# Side-chain swaps in a minibinder against HxlR

The target was the HTH-type transcriptional activator HxlR from Bacteroidota.

Target sequence: MRLLWFIIEGFQRPSELQRKIPGASSRVLNVQLKELENHELVEKIIYPVVPPKVEYFLTEFGKSLIPVIGAIGQWGDEHDQRLRTLIEKNIQP

Starting binder: SISRDIKSLEALISKASDYIKLYKSDLRSGEGDKKFIKQEINWYKRFNKLAKIVIKLLKKARKKGDKEEAALLRQAAGFLIIRRIIH

Backbone model:
């Protein structure tokens, strides 16, 4: 779903994130946001305004993953099938 | 430890299975885009297949006491964990 990538790019509101991922239902998107929060990669901020404003931000731990995510994203786009093949090769006779 | 890596992969398999169930429910109800949902289900199924293989091999390497094989498999487990989290 690449939800974390959009948060890294600066999309912070659930409505913005939903527009970036129109194929996912709002239910599944909210489950994924909760998972990211539970992993301490993002934090939710609810602003005391009317109507309430909700935004998601990277934590310091989430920011520390940016160099790793960039490398894995580039490598994974080029090598995902190869990595799977290497794992399977180590289990084949 | 090998046991920690196995527990982490098992938890991620369980979470991936939950996502598959959610997406299948959306597919049946007509929520969201069918092509996107089918691609997501396939991605989580592939992750679960690979993670189960790595778990099996980690258990085998642990039983044999093969430290070199275990170290390689722990690297593969680490990659799978990160790939899952950033998906």
């Amino acid at each position: 779903m690449r939800l974390l990538w959009f948060i890294i790019e600066g999309f912070q509101r659930p409505s913005e994130l939903q527009r970036k991922i129109p194929g996912a239902s709002s239910r599944v998107l909210n489950v994924q946001l909760k998972e990211l929060e539970n992993h301490e990669l993002v934090e939710k901020i609810i602003y005391p305004v009317v109507p309430p404003k909700v935004e998601y931000f990277l934590t310091e731990f989430g920011k520390s993953l940016i160099p790793v995510i960039g490398a894995i994203g580039q490598w994974g786009d080029e090598h995902d099938q190869r990595l799977r093949t290497l794992i399977e090769k180590n289990i084949q006779p | 430890s090998i046991s920690r890596d196995i527990k982490s992969l098992e938890a991620l398999i369980s979470k991936a299975s939950d996502y598959i169930k959610l997406y299948k429910s959306d597919l049946r109800s007509g929520e969201g885009d069918k092509k996107f949902i089918k691609q997501e289900i396939n991605w989580y199924k592939r992750f679960n297949k690979l993670a189960k293989i790595v778990i099996k091999l980690l258990k085998k390497a642990r039983k044999k006491g093969d430290k070199e094989e275990a170290a390689l498999l722990r690297q593969a487990a680490g990659f799978l964990i990160i790939r899952r989290i950033i998906h």

All structures here are computer models, and all binding outcomes are predictions drawn from them rather than measurements.

## Contacts near the target's M1 and R27

The first variant combined E40Y and I53V in helix 2. Binder E40 had hydrogen-bonded to the backbone of target M1, and I53 had rested against target I91. The pair was predicted to make the binder far looser than the running best, still the starting design. The complex could not be modeled reliably, leaving the cause uncertain.

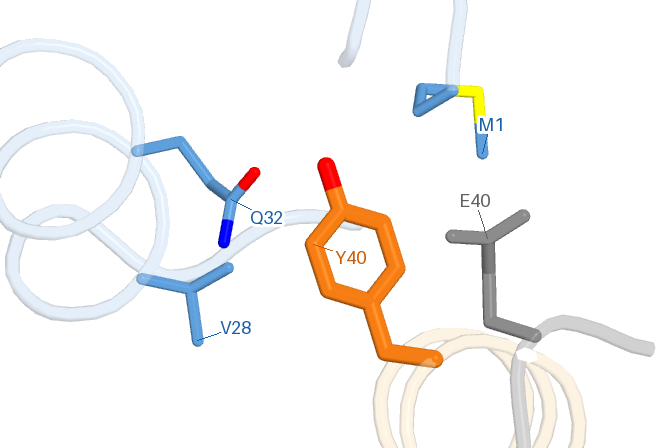
E40Y near target M1, V28 and Q32, with the old side chain gray, the new one orange and target residues blue. Dashes in these pictures mark polar contacts in a single prediction; a bond that most other predictions lack is treated as absent in the text.

Next came D26Q in helix 1 and F79S in helix 3. D26 had a hydrogen bond to target S25 and a salt bridge to R27, while F79 lay against target I72 and W75. The predicted effect was weaker binding. Q26 hydrogen-bonded to the target backbone at G23 and S25 but formed no salt bridge, and S79 reached only W75. Losing either the charge or the ring could have been responsible.

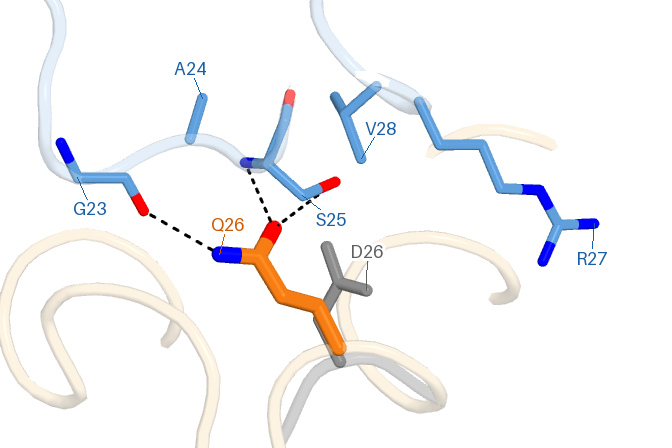
D26Q beside target G23, A24, S25, R27 and V28.

L22D and R46W followed. Binder L22 had touched target V31 and made a backbone hydrogen bond with R27; R46 had formed a salt bridge with target D80 while lying against the like-charged R84. This variant was predicted to perform far worse than the running best. No dependable pose emerged, though placing a charge against valine and removing a salt bridge were both plausible costs.

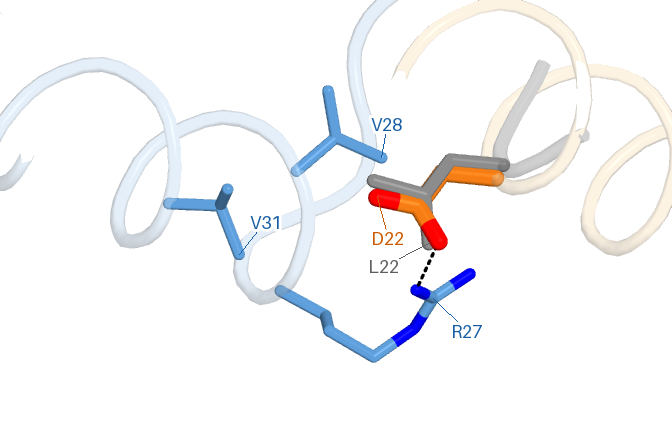
L22D near target R27, V28 and V31.

S25W replaced a binder serine that grazed target R27, and E40W replaced the glutamate bonded to target M1. Introducing both sharply decreased predicted affinity. The binder's placement was again uncertain. Both aromatic swaps at position 40 had accompanied steep declines, suggesting a poor fit for rings, although neither was tested alone.

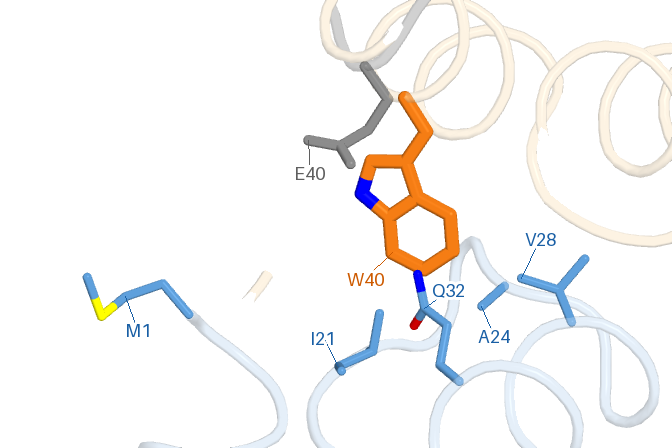
E40W near target M1, I21, A24, V28 and Q32.

## The edges of the interface

K56R changed a helix 2 lysine with no stable target contact. It was predicted to make the binder neither tighter nor looser than the running best. Arginine found no lasting partner either, so keeping the positive charge presumably changed little.

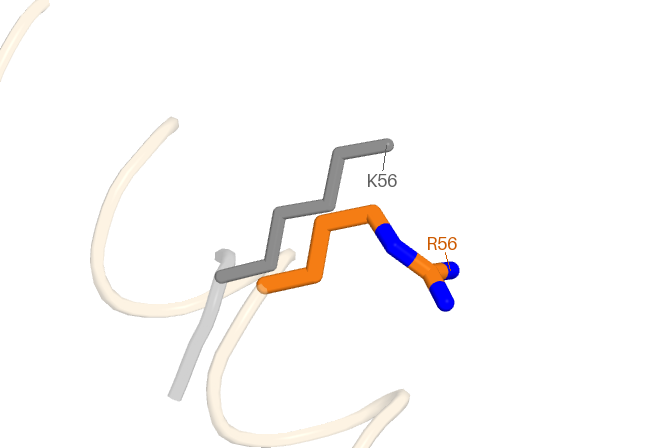
K56R, with no target residue close enough to be drawn.

V54I was paired with Q75N. Binder V54 had only brushed target I87, and Q75 had no lasting contact. The predicted effect was stronger binding, and this variant became the running best. I54 had no stable target contact and N75 merely grazed target W75, so the contacts did not explain the gain.

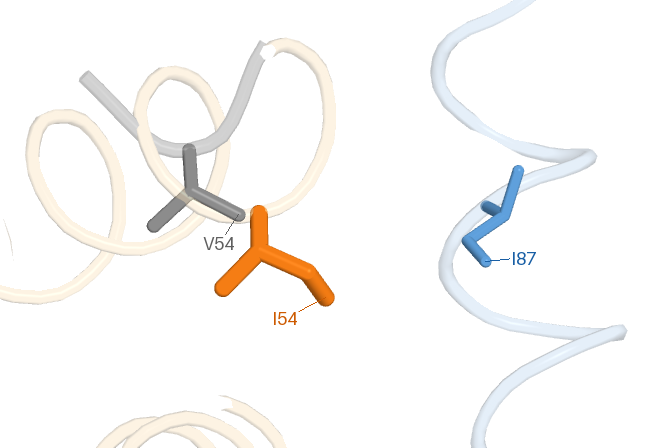
V54I near target I87.

## Helix 3 and the neighboring face of helix 1

R83I and I85G both altered helix 3. In the running best, binder R83 skimmed target I72, and I85 sat against target H39 and L41. The variant was predicted to perform far worse. It yielded no trustworthy pose. Glycine removes side-chain packing and tends to destabilize helices, a possible cause that could not be separated from R83I.

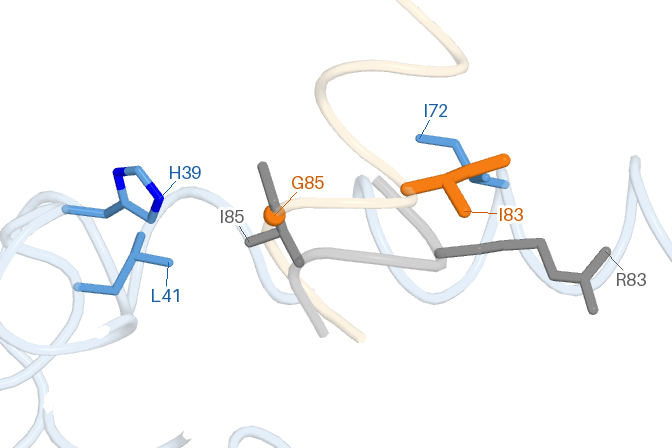
I85G and R83I near target H39, L41 and I72.

D26Y, at the aspartate bonded to target S25 and R27, came with K56S, at the lysine without a partner. Introducing them decreased predicted affinity. Y26 leaned on target R27 and V28 without the old polar bonds, and S56 remained unengaged. Despite new hydrogen bonds from binder Y23 and E31, the results so far suggested that aspartate suited this spot beside an arginine.

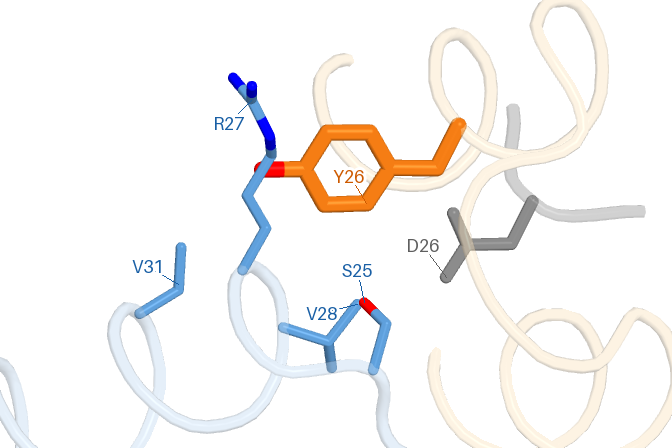
D26Y beside target S25, R27, V28 and V31.

I86W enlarged a binder residue that touched target L4 and I69. It was predicted to leave the binder about as tight as the running best and was not kept. Tryptophan retained both partners and added target W5, I8, L65 and I66. This hydrophobic patch apparently had room for bulk without rewarding it.

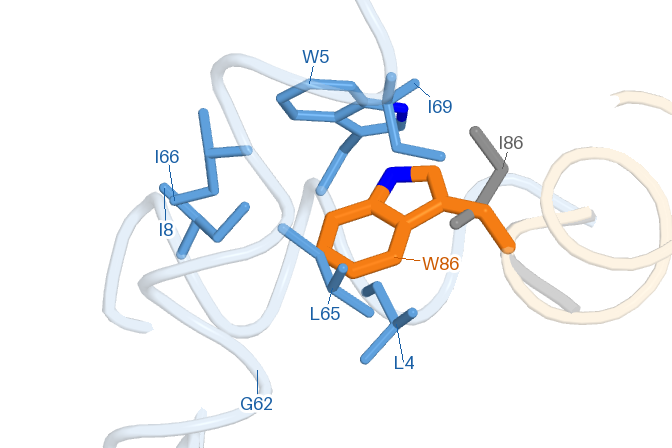
I86W among target L4, W5, I8, G62, L65, I66 and I69.

L72A and N75S shortened two binder side chains: L72 had lain against target R82, L83 and L86, and N75 had grazed target W75. The predicted effect was neither stronger nor weaker binding. Neither replacement held a target contact, while binder I86 gained a backbone hydrogen bond with target W5. The leucine's packing may have been modest in value, or its loss offset.

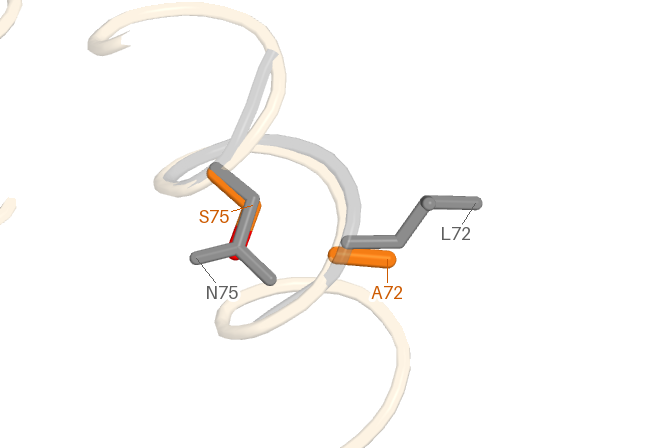
L72A and N75S, with the old binder laid onto the new pose and no target residue close enough to be drawn.

Y19N replaced a helix 1 tyrosine that covered target V31, Q32 and E35 and hydrogen-bonded to E35. This variant was predicted to perform worse than the running best. N19 hydrogen-bonded to both Q32 and E35 but lost the packing, suggesting that polar bonds could not substitute for the ring's surface.

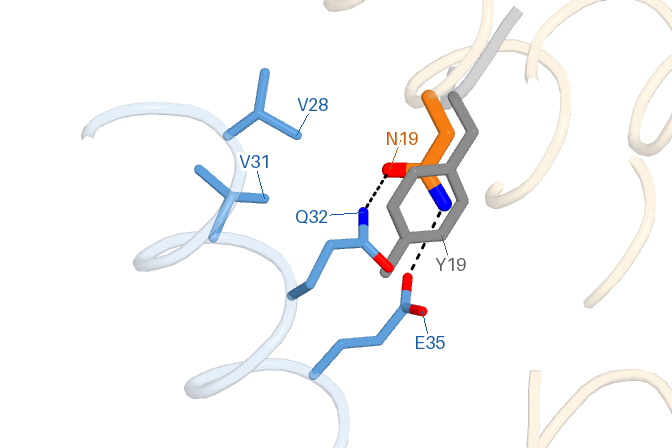
Y19N facing target V28, V31, Q32 and E35.

Y23L and D26S changed the binder tyrosine resting on target V28 and the aspartate bonded to target S25 and R27. Introducing them greatly decreased predicted affinity. No reliable pose was available to inspect. Every replacement of D26 had removed its charge and accompanied a decline, though always alongside another swap.

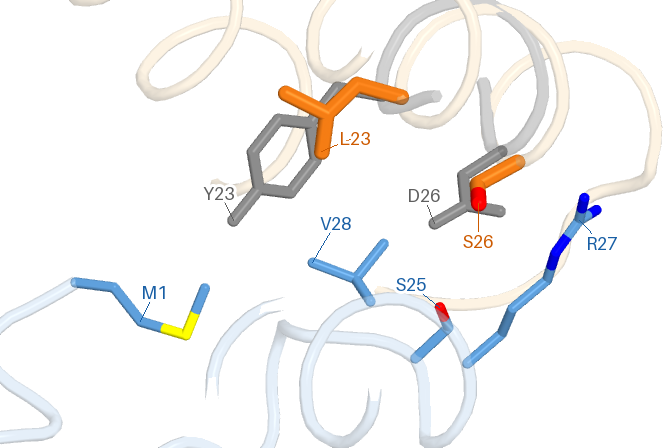
D26S and Y23L near target M1, S25, R27 and V28.

## Along the target's C-terminal helix

L72F returned to the binder leucine touching target R82, L83 and L86. It was predicted to make the binder tighter, and this variant became the running best. Phenylalanine kept those partners and reached target W75 and H79, while binder A76 also settled against W75. Since shortening the leucine had cost little, the benefit probably came from reaching these additional aromatic side chains.

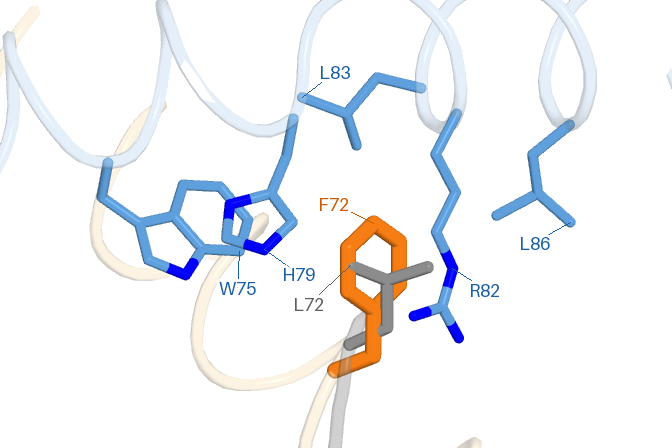
L72F among target W75, H79, R82, L83 and L86.

L50D and I53V changed two helix 2 residues that both rested on target I87. The predicted effect was stronger binding, and both were carried forward. D50 stayed against I87 and formed a salt bridge with target R84, perhaps easing repulsion from binder R46, now close to that arginine. V53 touched target I87, N90 and I91. Neither swap could claim sole credit, but the result pointed toward E40Y as the first variant's problem.

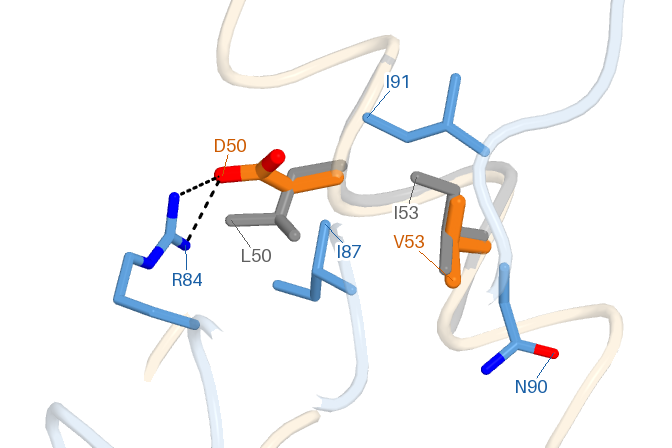
I53V and L50D beside target R84, I87, N90 and I91.

F36S and V53S came next. Binder F36 had covered target I21, G23 and A24, and V53 had met target I87, N90 and I91. The variant was predicted to perform far worse than the running best. Both serines made only glancing contacts, and the backbone hydrogen bonds from binder D33 to target G23 and binder H87 to target R2 disappeared. Stripping nonpolar surface from two separate patches probably loosened the whole modeled fit.

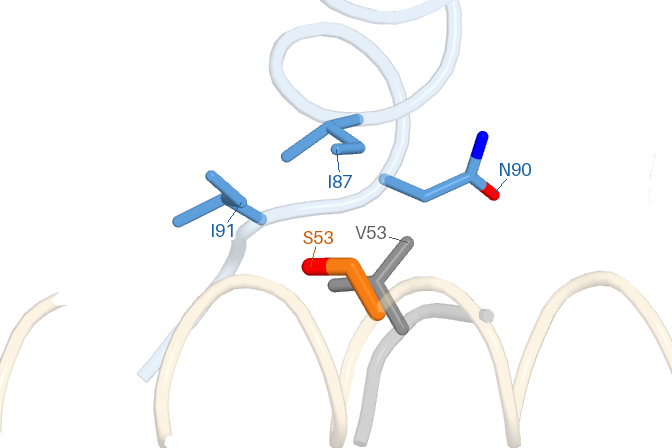
V53S near target I87, N90 and I91.

F79M and I86L altered helix 3, where F79 touched target I72, W75, G76 and L83, and I86 touched target L4, W5 and I69. Introducing them left predicted affinity essentially unchanged, and neither was kept. Binder M79 lost target G76 and binder L86 lost target L4, but both stayed hydrophobic and retained their other partners, which apparently sufficed.

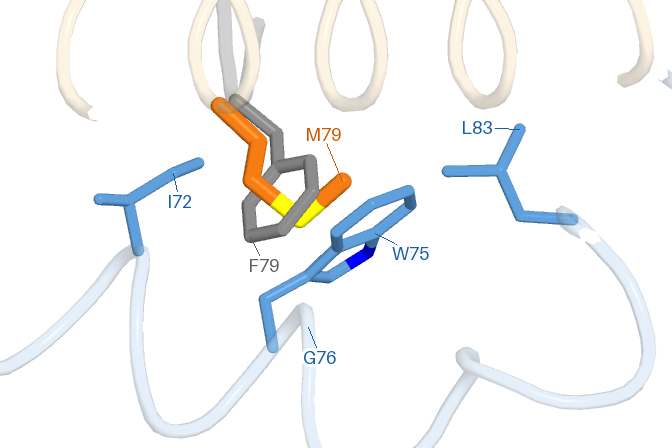
F79M against target I72, W75, G76 and L83.

## The complex as a whole

The best design overall carried L50D, I53V, V54I, L72F and Q75N. It was predicted to bind far better than the starting design, with a confidently modeled interface.

Final binder: SISRDIKSLEALISKASDYIKLYKSDLRSGEGDKKFIKQEINWYKRFNKDAKVIIKLLKKARKKGDKEEAAFLRNAAGFLIIRRIIH

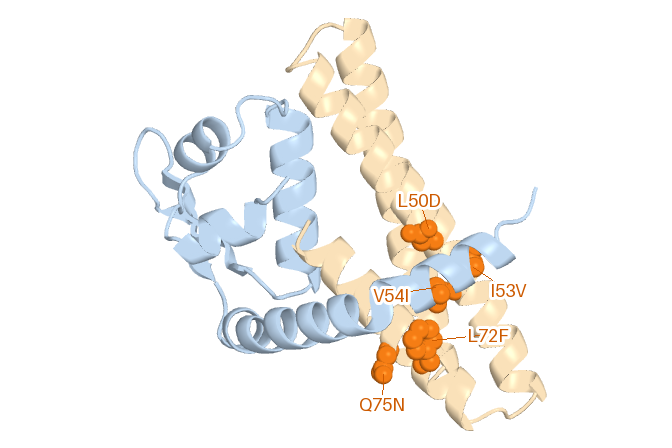
The final complex, with the target pale blue, the binder pale orange and side chains that differ from the start shown as orange spheres.

## What the predictions favored against HxlR

The clearest evidence came from single swaps, which favored aromatic rings at two binder positions: Y19 over target V31, Q32 and E35, and F72 reaching target W75 and H79. Positions 79 and 86 accepted more than one hydrophobic side chain, with no predicted benefit from extra bulk at 86.

Paired swaps more tentatively favored D26 near target S25 and R27, although its salt bridge was absent from the final model, and D50 opposite target R84. They also supported nonpolar packing from binder L22, Y23, F36, V53 and I85. Position 56 offered no stable contact.

The predictions argued against large rings at position 40, a charge at 22, glycine at 85, and small polar replacements at 19, 36, 53 or 79. Apart from Y19N, each of these warnings rested on variants with two swaps.